# Reshaping a nanobody against an ArsR family regulator

Our target is an ArsR family transcriptional regulator from Candidatus Lokiarchaeota.

The target sequence: MAKLKKWNSIPVENEIISILVKNRGEMLTSDLLRQLSNKYQDFTRTDLDQALFKLEVRSFIFVVSIKKDVSKVEINPRGNFSHQIMAEIRKFTH

The starting nanobody, numbered sequentially along its chain: QVQLVESGGGLVQAEGSLRLSCLVSGDGFSRYSVGWYRQAPGKQREFVARILSFGRLIYADSVRGRFTISKDNSKKTLYLQMGSLQPEDTAVYYCRLFTRDDYWGQGTQVTVSS

Every structure and every effect on binding here comes from a prediction model rather than a laboratory test.

## The binder's loops and the target's F62 and V64

We begin in the binder's CDR3, with F98->T and R100->Y. F98 rests against the target's F62. So does R100, which also forms salt bridges with the target's E26 and E74 and a hydrogen bond involving the backbone at R78. With these substitutions, the model suggests, the binder may well bind less avidly. No dependable bound arrangement emerges. We have removed both a hydrophobic ring and a positive charge, and either could be responsible.

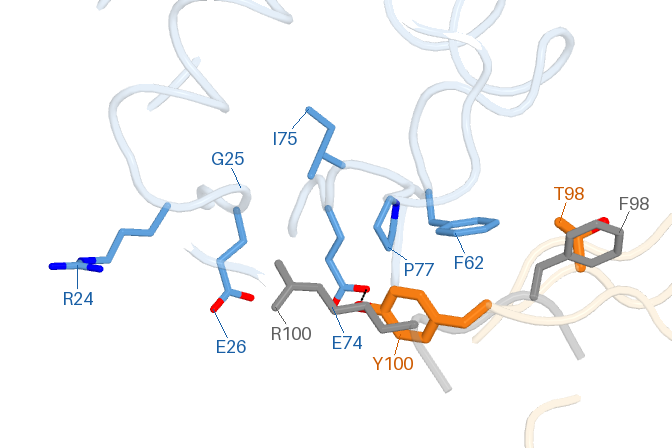
R100->Y and F98->T near the target's E26, F62 and E74, with old side chains gray, new ones orange and target residues blue. Each close-up shows one of several predicted models, with close polar atoms joined by dashes; a bond that most other predictions lack is treated as absent in the text.

Back on our template, the best design so far, take R31->T in CDR1 and F54->V in CDR2. R31 lies along the target's V64 and S65, with a backbone-to-backbone hydrogen bond to S65, while F54 touches the target's L52 and V63. What this pair produces is weaker predicted binding. The model cannot settle on a complex. Both replacements are short and branched, so they may simply fail to reach.

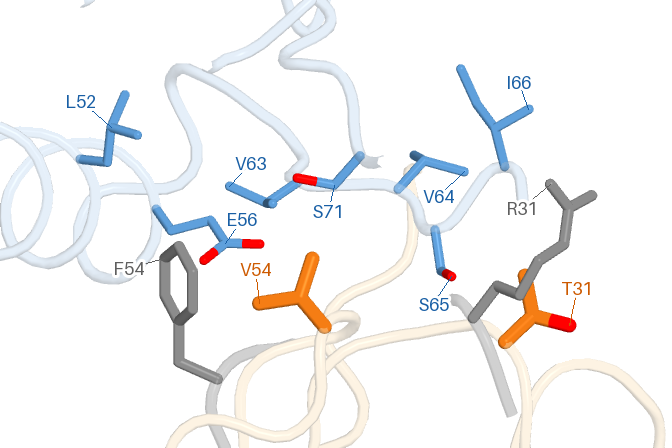
R31->T and F54->V beside the target's L52, V63, V64 and S65.

Now consider R56->L with F98->Y. The binder's R56 leans on F53 in the target's helix, and F98 meets the target's F62. Assuming the binder acquires both, the complex is expected to be less stable. Its geometry becomes uncertain. Leucine cannot offer an aromatic ring the positive charge that arginine does, and tyrosine brings a hydroxyl to a nonpolar contact, but we cannot separate those effects.

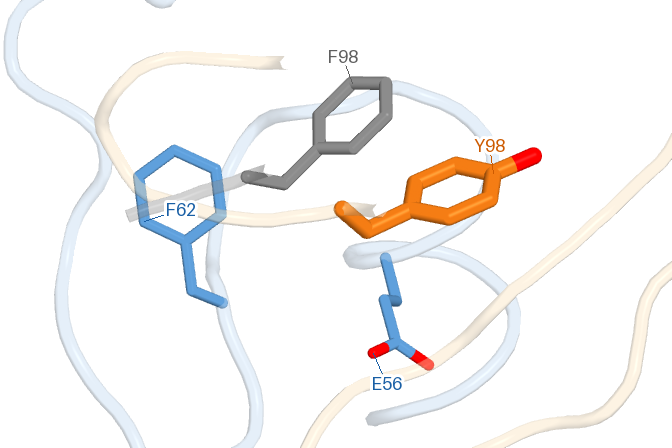
F98->Y with the target's E56 and F62.

Next come Y32->W and F98->L, at binder positions touching the target's V64 and F62 respectively. This mutant is predicted to bind less avidly than the template, and it has no reliable placement. Both positions stay hydrophobic, which suggests that shape matters too: perhaps tryptophan is too bulky, or leucine fits poorly.

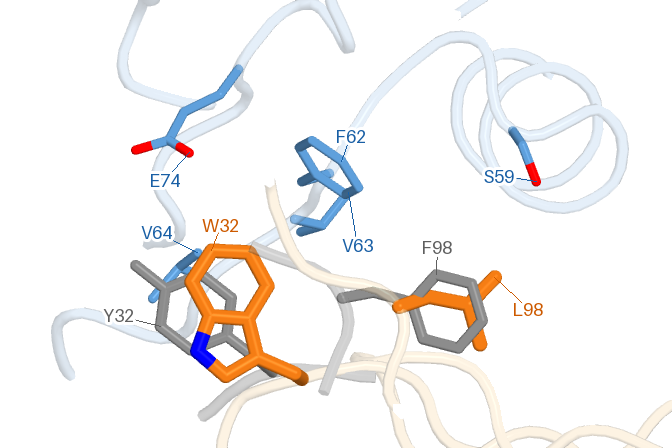
Y32->W and F98->L near the target's F62, V63 and V64.

What about R31->G alone? This removes the binder side chain lying along the target's V64 and S65. If the binder undergoes this substitution, the complex is predicted to form less readily. We get no trustworthy structure. Glycine can still make a backbone hydrogen bond, so the likely cost is lost side-chain contact or a floppier loop. We keep the starting template.

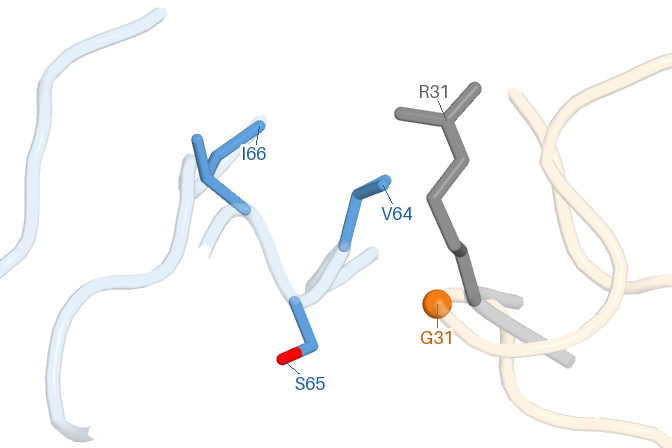
R31->G beside the target's V64, S65 and I66.

## The target's R78, S65 and E56

Turn to D102->E in CDR3. The binder's D102 touches the target's R78 and forms a salt bridge with it. The computed binding call is a gain. E102 keeps that salt bridge, and its extra methylene group may let the charges meet more comfortably, although no new contact appears. This mutant becomes the template.

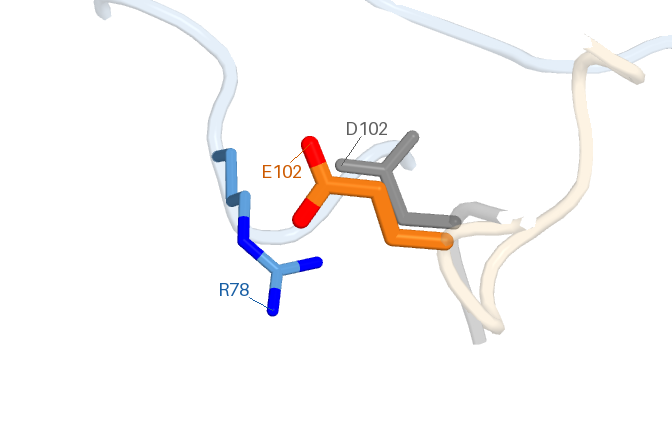
D102->E with the target's R78.

We return to CDR1 for R31->E, reversing the charge of the binder residue beside the target's V64 and S65. With this substitution, the binder is predicted to bind far less avidly. The model no longer places it convincingly. Because glycine also falls short here, charge reversal need not be the whole story; arginine's long side chain may help seat the loop.

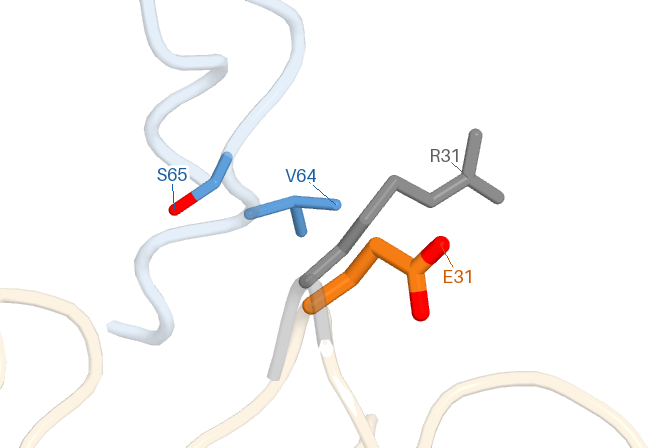
R31->E next to the target's V64 and S65.

Now try T99->Y, at a CDR3 position that only grazes the target's F62. What this produces in the model is much weaker binding. No clear complex remains to inspect. A large ring may be hard to accommodate with the loops as they stand in this template, but the contacts do not establish why.

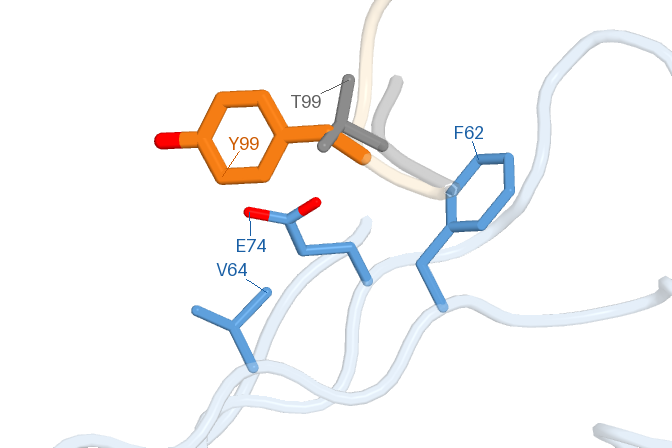
T99->Y laid onto the earlier design's pose, with the target's F62, V64 and E74.

In CDR2 we make S53->N. The binder's S53 hydrogen-bonds to the target's E56 through both backbone and side chain, and sits against the target's V63. Assuming the binder acquires asparagine here, the modelled complex is much less stable. The docking becomes unreliable. Serine's small hydroxyl probably suits a tight space where a larger side chain cannot make the same bonds.

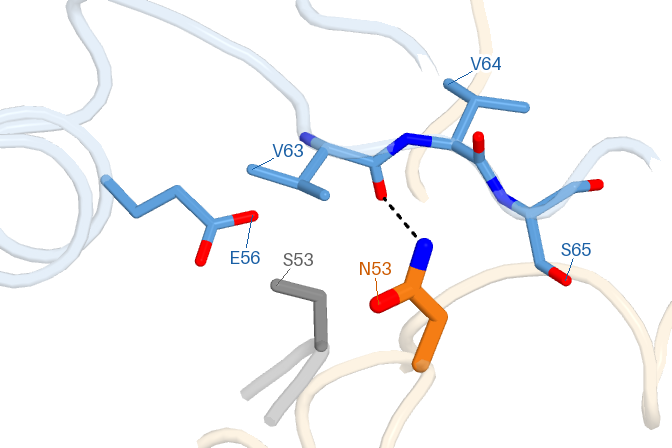
S53->N among the target's E56, V63, V64 and S65.

## The target's aromatic residues, F62 and F53

Take F98->I together with T99->Y. The binder's F98 rests on the target's F62, which T99 merely brushes. This mutant is expected to bind far less avidly than the template, and its position on the target is unresolved. Tyrosine alone already produces a large drop on this template, so we learn little about the isoleucine.

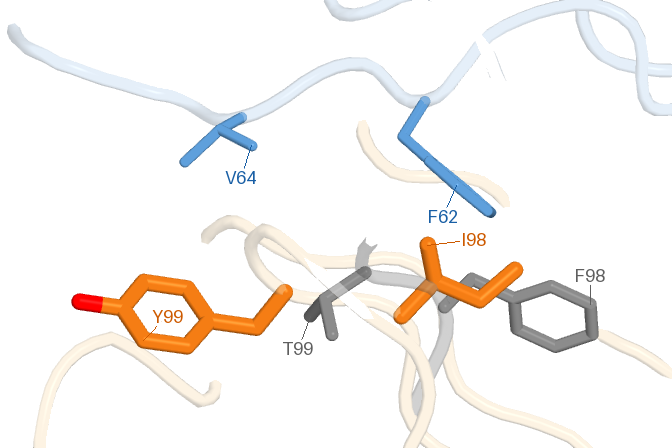
F98->I and T99->Y laid onto the earlier design's pose, near the target's F62 and V64.

Now pair F98->I with I58->V. F98 again starts on the target's F62, while I58 in CDR2 has no consistent contact. If the binder undergoes these substitutions, the complex is predicted to form more readily. I98 still touches F62, and V58 now meets the target's F53.

The binder's S33 gains a hydrogen bond to the target's E56, its R50 gains one to the backbone of the target's V57, and its L52 also reaches V57. Meanwhile, the binder loses its salt bridges from R50 to E56 and from R100 to E26, and its contact from F54 to V63. This looks like a resettling against the target's helix, though neither substitution can take sole credit. We carry both forward.

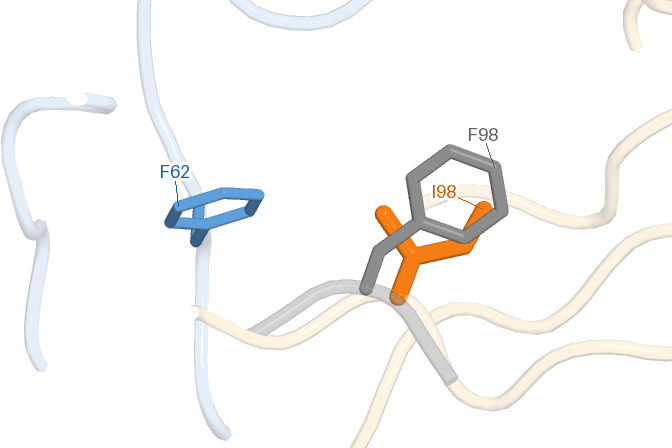
F98->I with the target's F62.

On this template we try S53->T and T99->Y. The binder's S53 bonds to the target's E56 and touches V63, and T99 skims the target's F62. The predicted binding call is a large loss, with no well-defined complex. Threonine keeps a hydroxyl but adds a methyl group that could crowd the site. With tyrosine present too, that remains a guess.

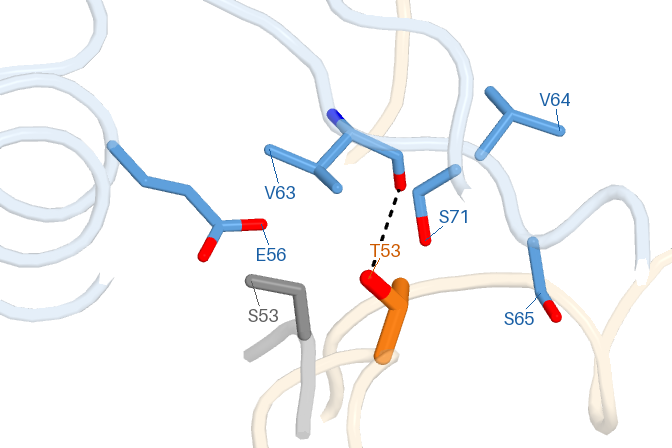
S53->T near the target's E56, V63, V64 and S65.

Next is L57->K with T99->Y. The binder's L57, in CDR2, makes no lasting contact, and T99 only grazes the target's F62. With this pair, the binder is expected to bind far less avidly. The model finds no convincing fit. The result resembles the earlier Y99 mutants, so we cannot say whether lysine contributes.

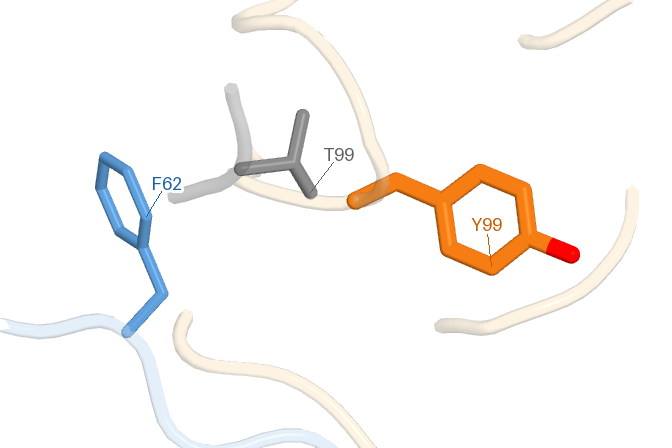
T99->Y laid onto the earlier design's pose, beside the target's F62.

Within CDR3, combine T99->Y with E102->G. T99 brushes the target's F62, while the binder's E102 lies against the target's R78 in a salt bridge. What these substitutions produce is much weaker predicted binding. The bound arrangement is again uncertain. Glycine cannot pair with R78, a plausible cost, but one we cannot disentangle from the tyrosine.

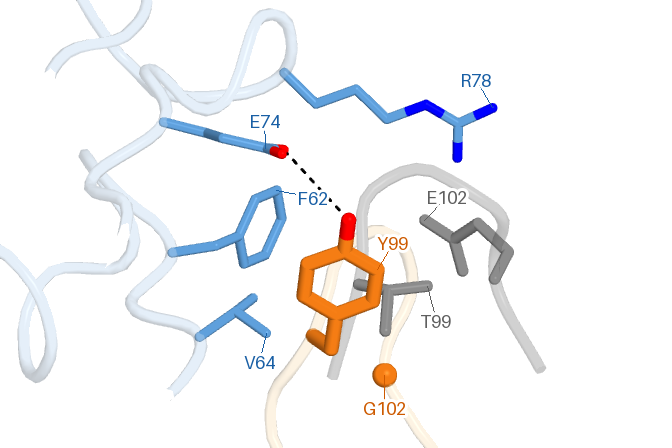
T99->Y and E102->G with the target's F62, V64, E74 and R78.

## The target's helix and the strand at E74

Consider R50->S and G55->D in CDR2. The binder's R50 hydrogen-bonds to the backbone of the target's V57, and G55 has no regular partner. Assuming the binder acquires both, the complex is predicted to be more stable. Yet neither S50 nor D55 holds a contact with the target, so the contacts do not explain the gain. Less crowding or a better-shaped loop is possible. This is our new template.

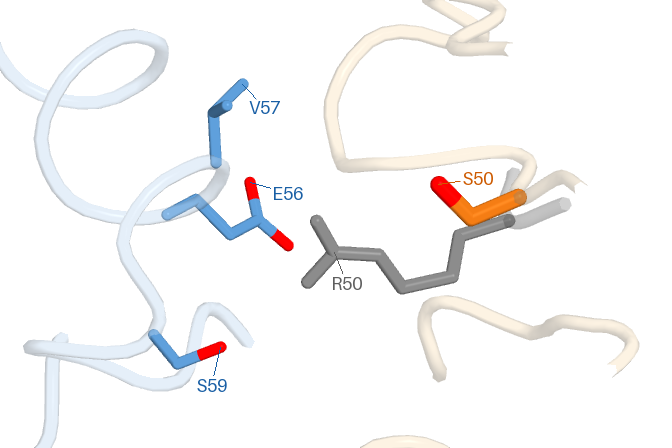
R50->S near the target's E56, V57 and S59.

Now make R56->S and R100->F. In this template the binder's R56 lies against the target's F53, and R100 against the target's F62. The mutant is predicted to bind far less avidly than the template, and cannot be placed with confidence. Each arginine offers a long side chain and a positive charge beside an aromatic ring, and losing either might be enough.

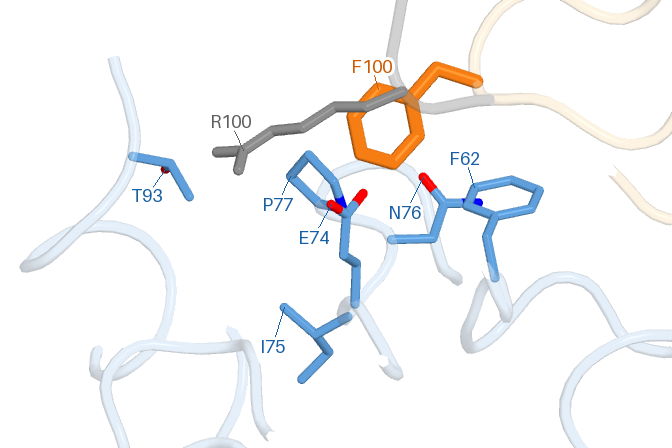
R100->F near the target's F62, E74 and I75.

Here is F29->L with T99->Y. The binder's F29, in CDR1, makes no sustained contact, and T99 just skims the target's F62. If the binder undergoes this pair, the complex is expected to form more readily. Y99 now lies against the target's F62, V64 and E74, and hydrogen-bonds to E74. The binder's R100 regains a salt bridge with E74, and its F54 picks up contact with the target's L52. L29 itself stays out of contact.

Tyrosine's ring and hydroxyl suit this mixed nonpolar and acidic patch, so why the different result? Perhaps L29, or the recently added S50 and D55, lets the loops accommodate it. No mutant separates these possibilities. We keep both substitutions.

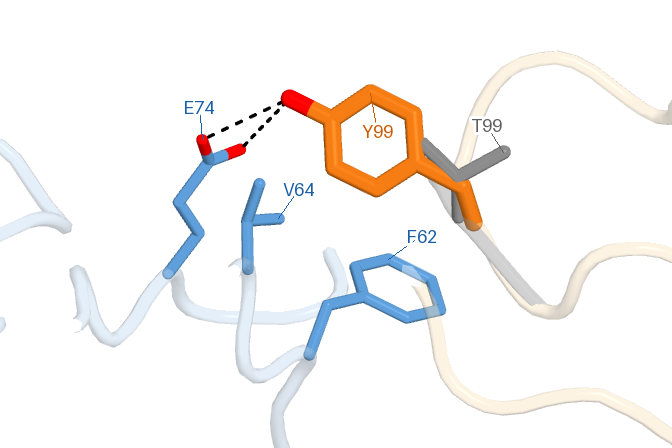
T99->Y with the target's F62, V64 and E74.

We move to S30->P and F54->N. The binder's S30, in CDR1, lightly touches the target's S65, and F54 sits against the target's D49 and L52. The computed binding call is a large loss. No dependable complex results. Proline may distort the backbone next to the binder's R31, while asparagine gives up a broad hydrophobic surface. Either could account for the drop.

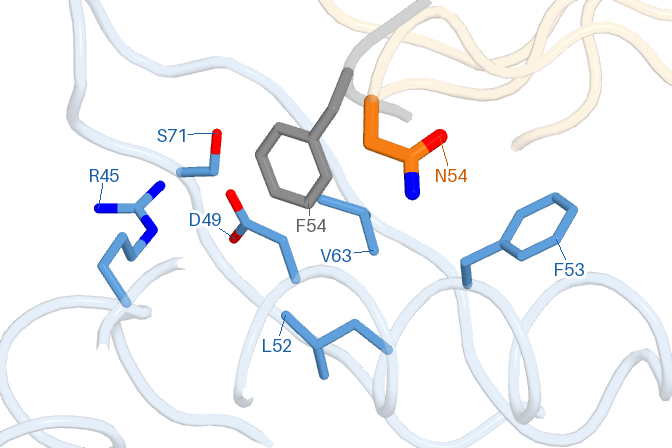
F54->N laid onto the earlier design's pose, near the target's D49, L52 and F53.

Now take R56->L alone, at the binder position resting on the target's F53. With this substitution, the binder is predicted to bind far less avidly. The model loses any clear placement. Hydrophobicity alone apparently does not serve here: arginine's reach, or the attraction between its charge and the aromatic ring, probably matters. That also fits both earlier mutants that replace R56.

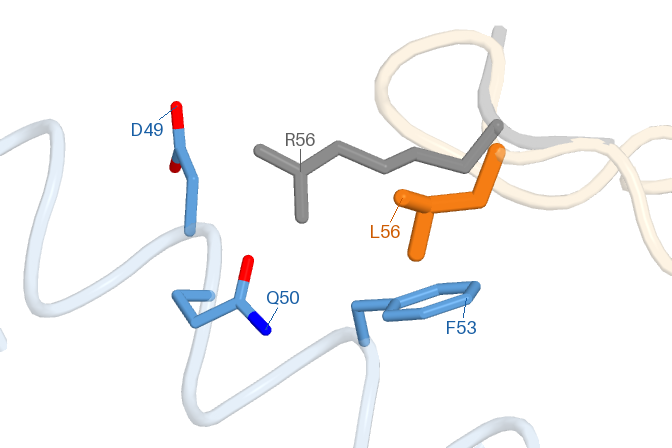
R56->L laid onto the earlier design's pose, with the target's D49, Q50 and F53.

## What this target wants from a binder

Our best design carries F29->L, R50->S, G55->D, I58->V, F98->I, T99->Y and D102->E. It is predicted to bind far better than the starting nanobody, with a confidently modelled interface.

Its sequence: QVQLVESGGGLVQAEGSLRLSCLVSGDGLSRYSVGWYRQAPGKQREFVASILSFDRLVYADSVRGRFTISKDNSKKTLYLQMGSLQPEDTAVYYCRLIYRDEYWGQGTQVTVSS

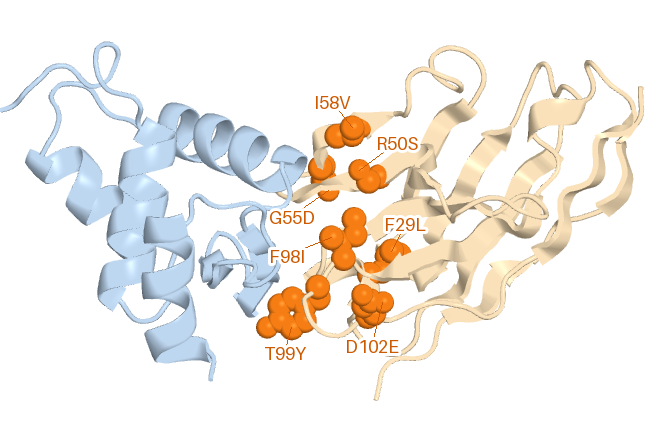
The whole final complex, with the target pale blue, the binder pale orange and side chains that differ from the start as orange spheres.

Along the target's helix, the predictions favor small hydroxyl-bearing residues, the binder's S33 and S53, bonding to E56. Around them, the binder's L52, V58 and R56 cover the target's F53, and its F54 meets the target's D49 and L52. Arginine at binder position 56 and serine at 53 have direct support from single substitutions.

Along the target's strands, they favor keeping the binder's R31, whose backbone bonds to S65, and Y32, which touches V64. CDR3 supplies hydrophobic I98 against the target's F62, aromatic Y99 bonding to E74, and positive R100 pairing with E74 and bonding to the backbone of I75. At binder position 102, glutamate is preferred to aspartate opposite the target's R78.

The predictions argue against glycine or glutamate at binder position 31, asparagine at 53 and leucine at 56. Less directly, since the evidence comes from paired substitutions, they discourage shrinking F54 or replacing R100 with an aromatic residue. And they favor Y99 only alongside the other substitutions of the best design, so avoid assuming that a well-matched side chain will help in every template.